Researcher: The target is a bacterial cysteine-rich CPCC domain-containing protein, and the binder is an 89-residue minibinder.

Target sequence: MLVSSILNSEVMMVRYTCPCCGYQTLEEEPPGTYDICRICFWENDGVQFDDPDYEGGANTVSLRQAQQNYIQFGASERLFCDDVRKPNKHDRKDPDWRPFSSKLT

Starting binder: DKIEEAAEIIAKRMKEFVEENPDLLLRIKEKPDLIPLLPPDRKGYAGLGVIWTPNKVVIRVKKGFDEDLVEFAESILRKYGLKYILQIQ

Predicted starting complex, target first:
């Protein structure tokens, strides 16, 4: 965890989009990095990145469900609602990011 | 602090566990980021993950993972007074 303490302001301008919330919080480019987004607490599992409906990876919910969870209550999973932080003026949201549509079947 | 000390102890034990278990090393070689039990920038998932949050620790473990290692992680968290939730997948 401590590596980021010396990199936290200048070097950290190179950030990658969290597939769950759209904010550029990840240190390595998806897929399959297992970085945890500090805004929504999604863990970037490559299987779940490649298959948005896969449950049972590093996250107990699928990526599609996690996106809906974030929209509804601000976290990838309800378990993390008290742990997440709201985005602020220093967080950058990827303008090209879009959530997956809800699954209607 | 408590969180960092507990994380270092658990990570050291997990490193030893990986070295003792060649099957796990083969899985890690295929996916080199699957080393669990590191603090919040943790990469990899090999059947045991430890998620450090401001308010709690979440242990996620696949069914059938080494129970002694899970018990050790729990004992360290209890020793340091850290609240945790265990989820078996």
């Amino acid at each position: 965890m401590l590596v980021s303490s010396i990199l936290n302001s200048e070097v950290m301008m190179v950030r990658y989009t969290c597939p769950c919330c759209g904010y550029q919080t990840l240190e390595e480019e998806p897929p399959g990095t297992y970085d945890i987004c500090r805004i929504c607490f999604w863990e970037n599992d490559g299987v779940q990145f490649d298959d948005p409906d896969y449950e049972g990876g590093a996250n107990t919910v699928s990526l599609r469900q996690a996106q809906q969870n974030y929209i509804q209550f601000g976290a990838s999973e309800r378990l993390f609602c008290d742990d997440v932080r709201k985005p602020n003026k220093h967080d950058r949201k990827d303008p090209d990011w879009r959530p997956f549509s809800s699954k209607l079947t | 602090d408590k969180i960092e000390e507990a994380a270092e102890i658990i990570a050291k034990r997990m490193k030893e566990f990986v070295e003792e278990n060649p099957d796990l090393l083969l899985r890690i070689k295929e996916k080199p980021d699957l080393i669990p039990l590191l603090p919040p920038d943790r990469k990899g998932y090999a059947g045991l993950g430890v998620i450090w949050t401001p308010n709690k620790v979440v242990i996620r473990v696949k069914k059938g993972f080494d129970e002694d290692l899970v018990e050790f992680a729990e004992s360290i968290l209890r020793k340091y007074g850290l609240k945790y939730i265990l989820q078996i997948q």

What does the site look like?

Modeller: It is largely loops, with some strand and helix. The starting binder meets the target's hydrophobic Phe41, Leu79 and Phe80, its acidic Glu77 and Asp83, and Tyr34 and the backbone around Ala58. All structures and binding effects here are computed, not measured. Each variant is compared with the parent sequence, meaning the best design so far.

Researcher: What does Arg60→Phe do to the binder?

Modeller: Arg60 forms a salt bridge with target Glu77, hydrogen-bonds to the Ala58 backbone and lies against Phe80. Predicted affinity falls with the mutation, and no reliable pose emerges. A ring could suit Phe80, but probably cannot make up for arginine's charge and hydrogen bonds.

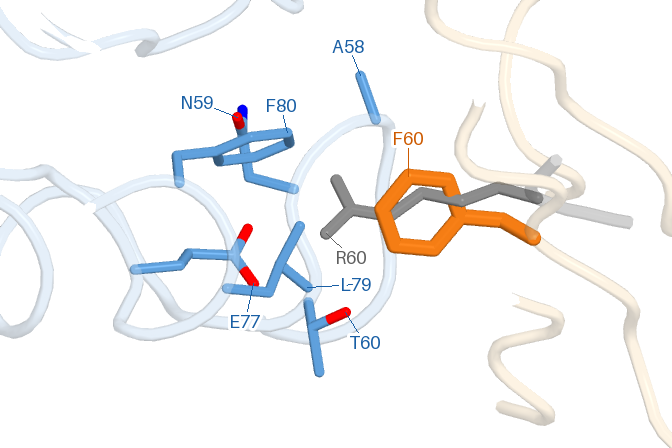
Arg60→Phe near target Ala58, Glu77 and Phe80, with the old side chain gray, the new one orange and target residues blue. Dashes in these pictures mark polar contacts in a single prediction; some don't hold up in repeat predictions, and the text doesn't count them.

Researcher: And Glu4→Trp with Thr53→Lys?

Modeller: Glu4, in the first helix, has no lasting target contact. Thr53, in the third strand, sits against target Phe41, Phe80 and Asp83, hydrogen-bonding to the last. The pair is expected to reduce affinity greatly, and the binding mode becomes uncertain. Lysine may be too long for that spot, though neither mutation is isolated.

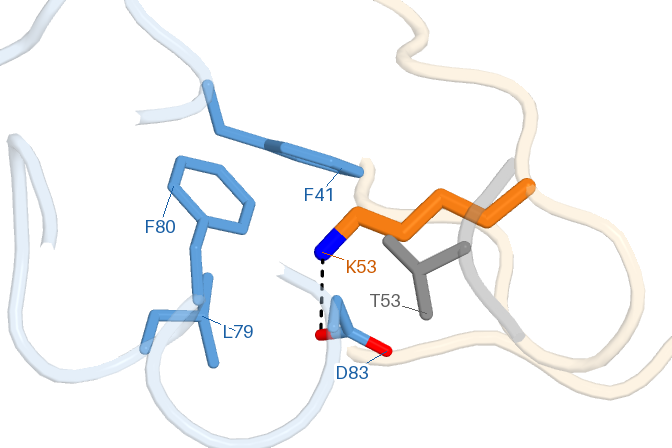
Thr53→Lys beside target Phe41, Phe80 and Asp83.

Researcher: What if Thr53→Lys comes with Pro40→Phe instead?

Modeller: Pro40 makes no regular contact with the target. This variant also comes out far behind in the prediction, without a dependable pose. The shared lysine is the likelier cause, suggesting that a nearby acid is not enough to accommodate it between aromatic rings.

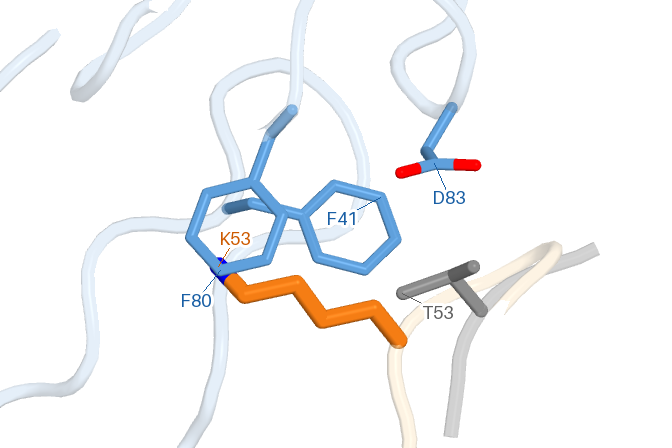
Thr53→Lys, overlaid on the parent's pose, near target Phe41, Phe80 and Asp83.

Researcher: How about Pro39→Glu with Asn55→Trp?

Modeller: Pro39 has no stable contact, while Asn55, in a loop, hydrogen-bonds to target Asp83 and the Asp82 backbone. The calculation strongly disfavors the pair and cannot place the binder with confidence. Tryptophan probably cannot reproduce the small amide's bonds, but replacing the proline may also matter.

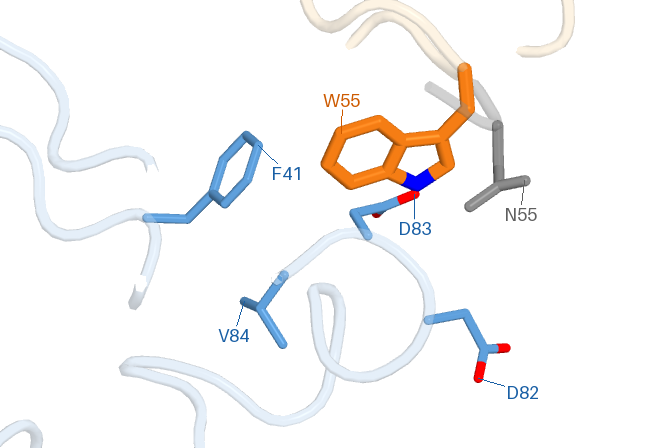
Asn55→Trp, overlaid on the parent's pose, near target Asp82 and Asp83.

Researcher: What happens with Val58→Tyr and Arg60→Trp?

Modeller: Both are in the fourth strand, where Val58 touches target Leu79 and Arg60 reaches Ala58, Glu77 and Phe80. Predicted affinity falls sharply, leaving no trustworthy pose. Again an aromatic residue displaces the arginine's charge, and two large neighboring rings may also crowd the interface.

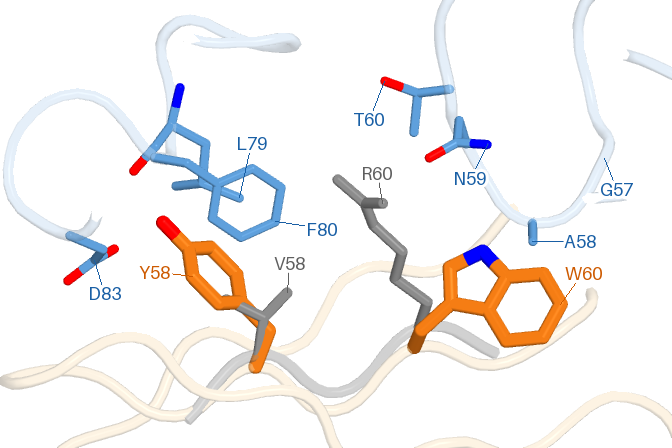
Val58→Tyr and Arg60→Trp, overlaid on the parent's pose, near target Ala58, Leu79 and Phe80.

Researcher: What about Arg42→Leu with Lys56→Arg?

Modeller: Arg42 only grazes target Tyr34 and Asp35. Lys56 rests on target Leu79, hydrogen-bonds to its backbone and pairs with Asp83. The variant is predicted to destabilize the complex severely, and its pose is unresolved. Position 56 stays positive, so either its shape matters too or Leu42 is costly.

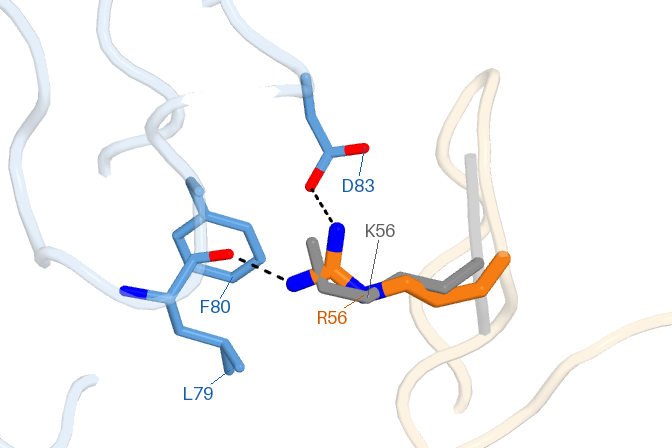
Lys56→Arg beside target Leu79 and Asp83.

Researcher: And Lys43→Gln with Lys56→Tyr?

Modeller: Lys43 just brushes target Tyr34, whereas Lys56 has those ties to Leu79 and Asp83. This pair is expected to reduce affinity greatly, with no clear binding mode. Tyrosine cannot form the salt bridge, a plausible cause, although Gln43 may contribute.

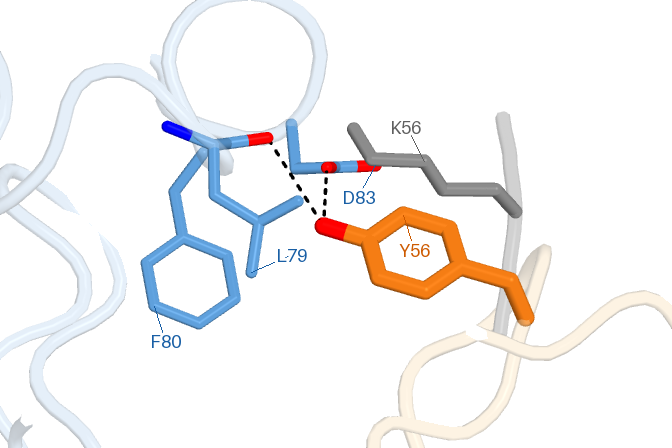
Lys56→Tyr beside target Leu79 and Asp83.

Researcher: How do Leu34→Gln and Asp41→Leu fare?

Modeller: Neither binder residue touches the target consistently. Predicted affinity is essentially unchanged, and the parent sequence stays. The replacements make no lasting contacts either, which probably explains why such different chemistry is tolerated.

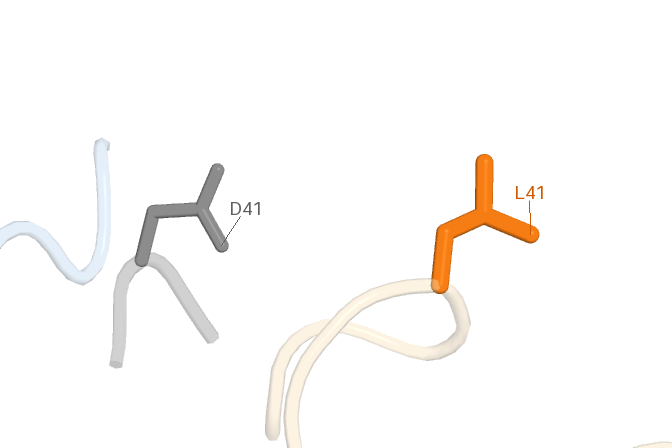
Asp41→Leu, with the old binder overlaid on the new pose and no target residue close enough to draw.

Researcher: What does Leu38→Thr do?

Modeller: Leu38, in the second strand, has no regular target contact. The mutation is expected to enhance affinity, so Thr38 enters the parent sequence. It only skims target Tyr34, too little to explain the gain. Threonine's preference for strands might help shape this segment.

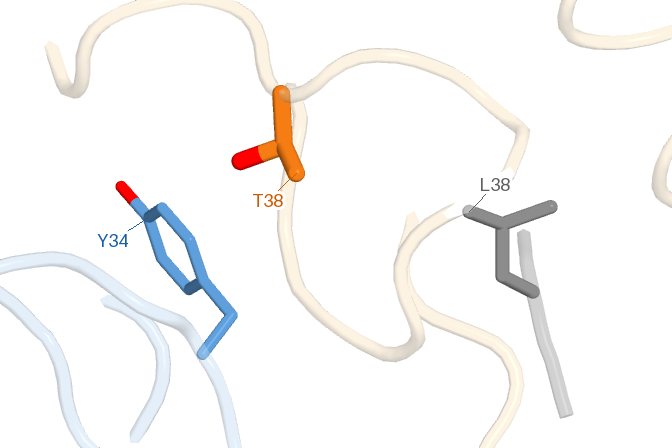
Leu38→Thr near target Tyr34, with the old binder overlaid on the new pose.

Researcher: And Tyr45→Arg?

Modeller: Tyr45, in a binder loop, lies against target Tyr34 and Ala58. Predicted affinity falls steeply. Arginine touches target Gly57 and Ala58 but leaves Tyr34, and the pose shifts. Binder Lys31 and Pro32 gain contacts, while Ile51 loses target Phe80 and Lys62 loses its bond to the Gly56 backbone. The ring may help seat the binder.

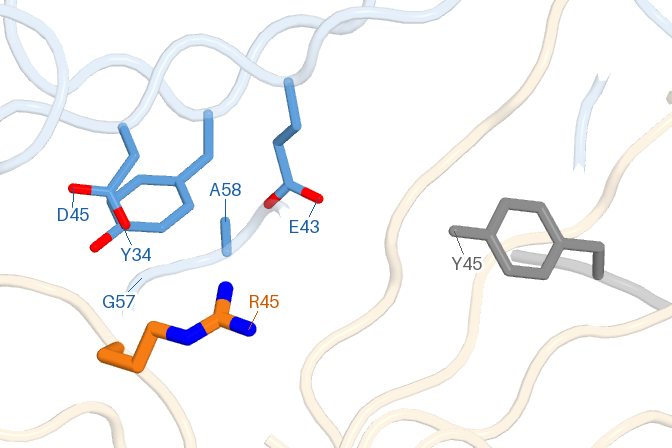
Tyr45→Arg near target Tyr34, Gly57 and Ala58, with the old binder overlaid on the new pose.

Researcher: What about Arg42→Thr?

Modeller: In this parent, Arg42 makes only glancing contact with target Thr33. The variant comes out about level in the prediction and is not kept. The pose shifts, Thr42 grazes target Val47, and binder Ile51 leaves target Ile36. Position 42 seems peripheral.

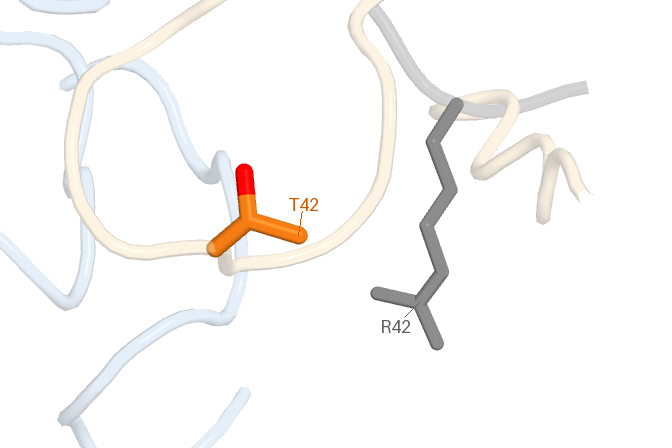
Arg42→Thr, with the old binder overlaid on the new pose and no target residue close enough to draw.

Researcher: What happens with Pro36→Arg and Pro40→Tyr?

Modeller: Neither proline, both in the second strand, has a lasting target contact. The calculation favors the pair, and both join the parent sequence. Arg36 hydrogen-bonds to the target's Tyr34 backbone, touches Tyr34 and Ile36, and forms a salt bridge with Glu43. Tyr40 also meets target Tyr34. In the shifted pose, binder Arg27, Lys29 and Lys31 gain contacts, though Ile51 leaves target Phe80. Removing prolines frees backbone NH groups and may help this strand engage, but the credit cannot be divided.

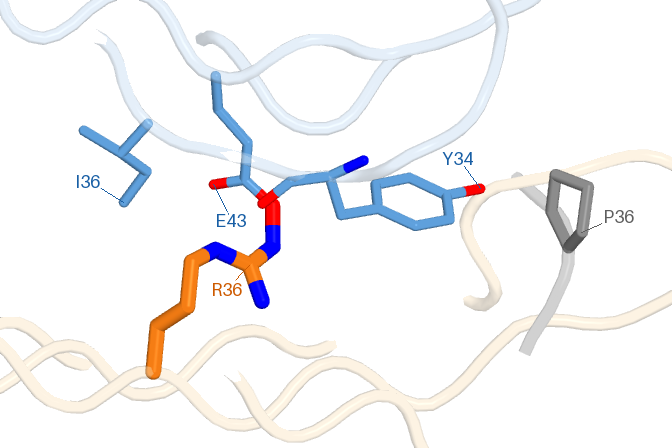
Pro36→Arg near target Tyr34, Ile36 and Glu43, with the old binder overlaid on the new pose.

Researcher: And Arg36→Trp?

Modeller: That replaces the residue now touching target Tyr34, Ile36 and Glu43. Predicted affinity rises, and Trp36 is carried forward. It keeps the bond to the Tyr34 backbone and lies against target Asp35 and Ile36. Binder Arg60 takes over the Glu43 salt bridge, Ile51 regains target Phe80, and Gln87 bonds to target Glu77, while binder Lys31 and Thr53 lose some contacts. A broad ring appears to serve better here than a charge that another residue can supply.

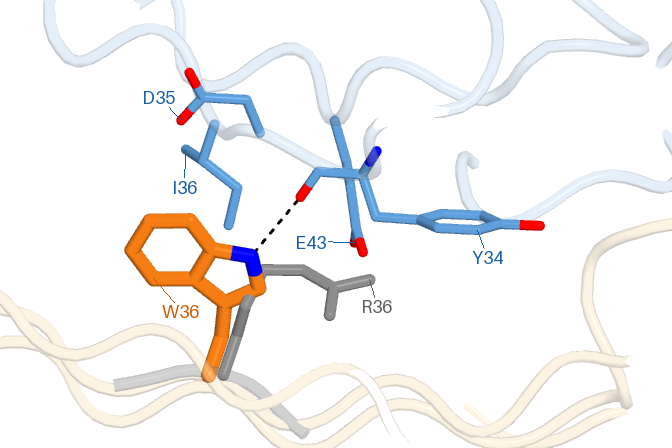
Arg36→Trp beside target Tyr34, Asp35, Ile36 and Glu43.

Researcher: How about Asp33→Asn with Lys56→Pro?

Modeller: Binder Asp33 now pairs with target Arg38, and Lys56 with both Asp82 and Asp83, while still holding Leu79. The variant comes out far behind in the prediction, with no credible pose. Both charges disappear and proline may distort the fourth strand, so either mutation could be responsible.

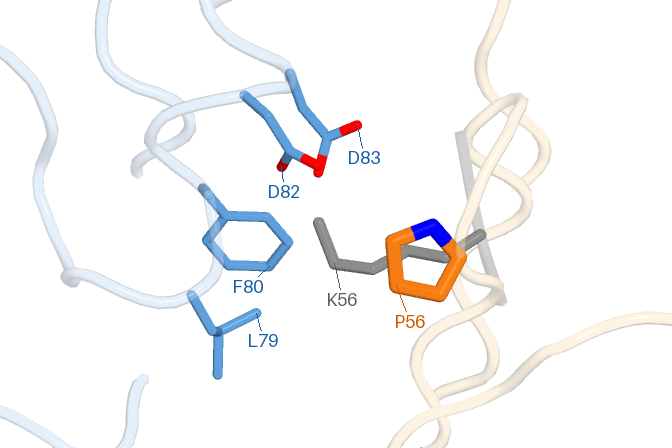
Lys56→Pro, overlaid on the parent's pose, near target Leu79, Asp82 and Asp83.

Researcher: And Leu34→Asn with Lys56→Val?

Modeller: Leu34 now nestles against target Ile36, Arg38 and Phe41, and Lys56 holds Leu79 and the two aspartates. The pair is predicted to destabilize the complex greatly, and the binder's placement is uncertain. Valine suits a strand but has no charge, and asparagine is a poor match for a hydrophobic patch. The earlier tolerance of Gln34 says little here, because that position had no steady contact then.

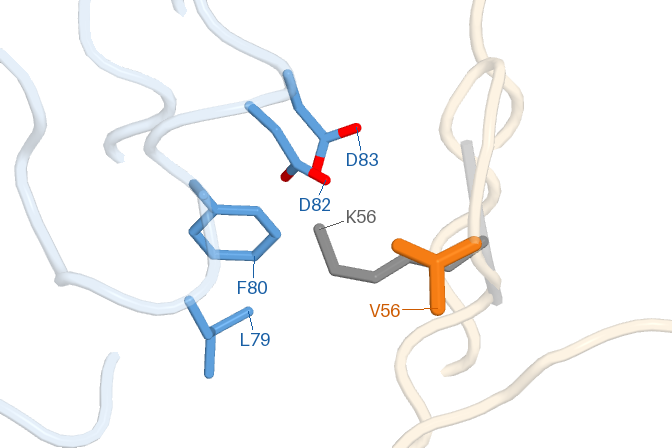
Lys56→Val, overlaid on the parent's pose, near target Leu79, Asp82 and Asp83.

Researcher: What does Gly44→Trp do?

Modeller: Gly44, in a loop, makes only faint contact with target Tyr34. The mutation is expected to reduce affinity. Tryptophan reaches target Val47, and binder Lys43 gains contacts with target Tyr34, Val47 and Asp50, but binder Gln89 loses its bond to the target's Ala58 backbone. The contacts do not readily explain the drop; the loop may need glycine's flexibility.

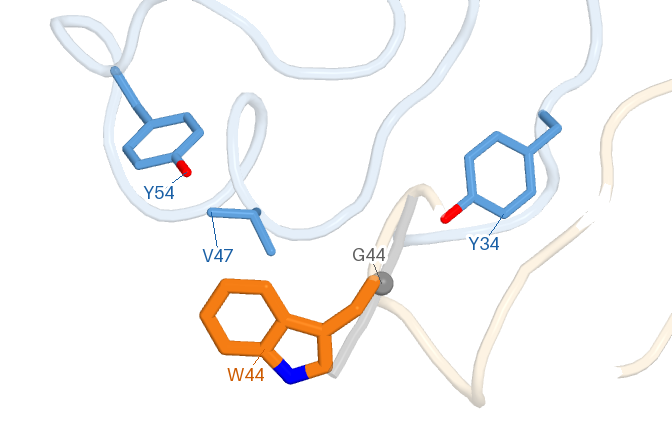
Gly44→Trp near target Tyr34, Val47 and Tyr54.

Researcher: What about Asp33→Leu?

Modeller: Asp33 supplies the salt bridge to target Arg38. Predicted affinity falls, and leucine finds no lasting contact. Binder Arg27 also loses target Glu28 and Thr33, and Leu34 leaves target Phe41, although binder Pro32 and Trp36 gain some packing. The charge pair probably helps position this whole stretch.

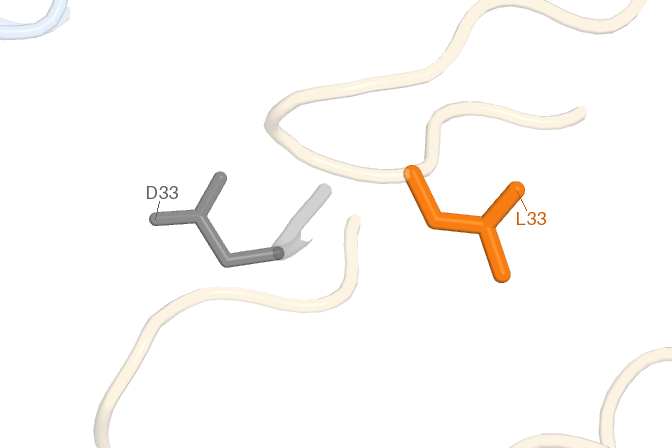
Asp33→Leu, with the old binder overlaid on the new pose and no target residue close enough to draw.

Researcher: How does Tyr45→Trp fare?

Modeller: Tyr45 now hydrogen-bonds through its backbone to target Tyr34 and rests on Gly57 and Ala58. Predicted affinity holds about steady, so tyrosine stays. Tryptophan keeps those contacts and adds packing on Tyr34, while binder Gln89 gains contacts around target Gly57. The binder's Asp33–Arg38, Ile51–Phe80 and Arg60–Glu43 links to the target are lost, so gains and losses may cancel.

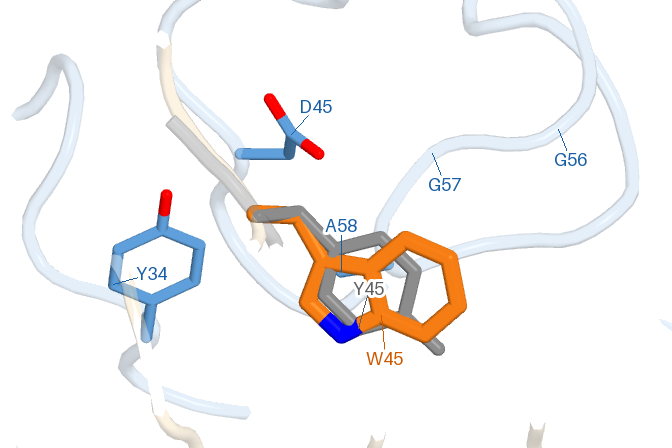
Tyr45→Trp beside target Tyr34, Gly57 and Ala58.

Researcher: And Tyr45→Ile?

Modeller: The same tyrosine, touching target Tyr34, Gly57 and Ala58, gives way to a branched side chain. The calculation strongly disfavors it. Isoleucine's own contacts resemble tryptophan's, and binder Gln89 again gains some, so these do not explain the gap. As with Arg45, however, binder Ile51 leaves target Phe80 and Lys62 loses target Gly56. Taken together, the variants suggest this position needs an aromatic ring.

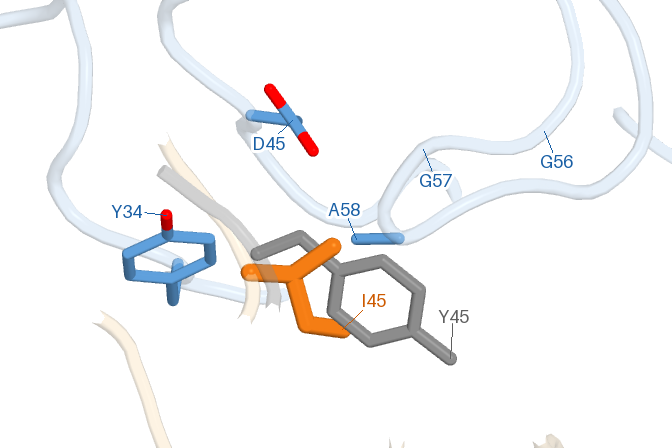
Tyr45→Ile beside target Tyr34, Gly57 and Ala58.

Researcher: Which design is best overall?

Modeller: The one carrying Pro36→Trp, Leu38→Thr and Pro40→Tyr. It comes out far ahead of the start in the prediction, with a confidently modelled interface.

Final binder: DKIEEAAEIIAKRMKEFVEENPDLLLRIKEKPDLIWLTPYDRKGYAGLGVIWTPNKVVIRVKKGFDEDLVEFAESILRKYGLKYILQIQ

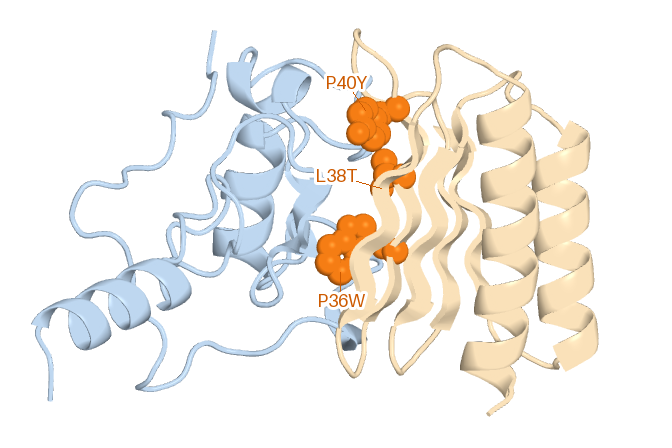
The final complex, with the target pale blue, the binder pale orange and side chains that differ from the start as orange spheres.

Researcher: So what does this target want from a binder?

Modeller: The predictions favor a second strand that engages the target around Tyr34 and Ile36. In the binder, that means a broad ring at 36 and threonine at 38, which ends up hydrogen-bonding to target Glu43. Tyr40 and the hydrophobic Leu34 add packing, though neither is tested alone. Beside them, the predictions favor an acid at 33 for target Arg38, glycine at 44, and tyrosine or tryptophan at 45 against target Gly57 and Ala58.

Across the rest of the site, they favor keeping binder Arg60 for target Glu43 and Glu77. They also favor compact Thr53 and Asn55 near target Asp83, Lys56 for Asp82 and Asp83, and Val58 on Leu79, though that evidence comes only from paired mutations. Every variant replacing Lys56 fares far worse in the prediction, even with arginine. The calculations argue against trading these charge pairs and small polar residues for hydrophobic bulk, and against a long side chain at 53 or a nonaromatic one at 45.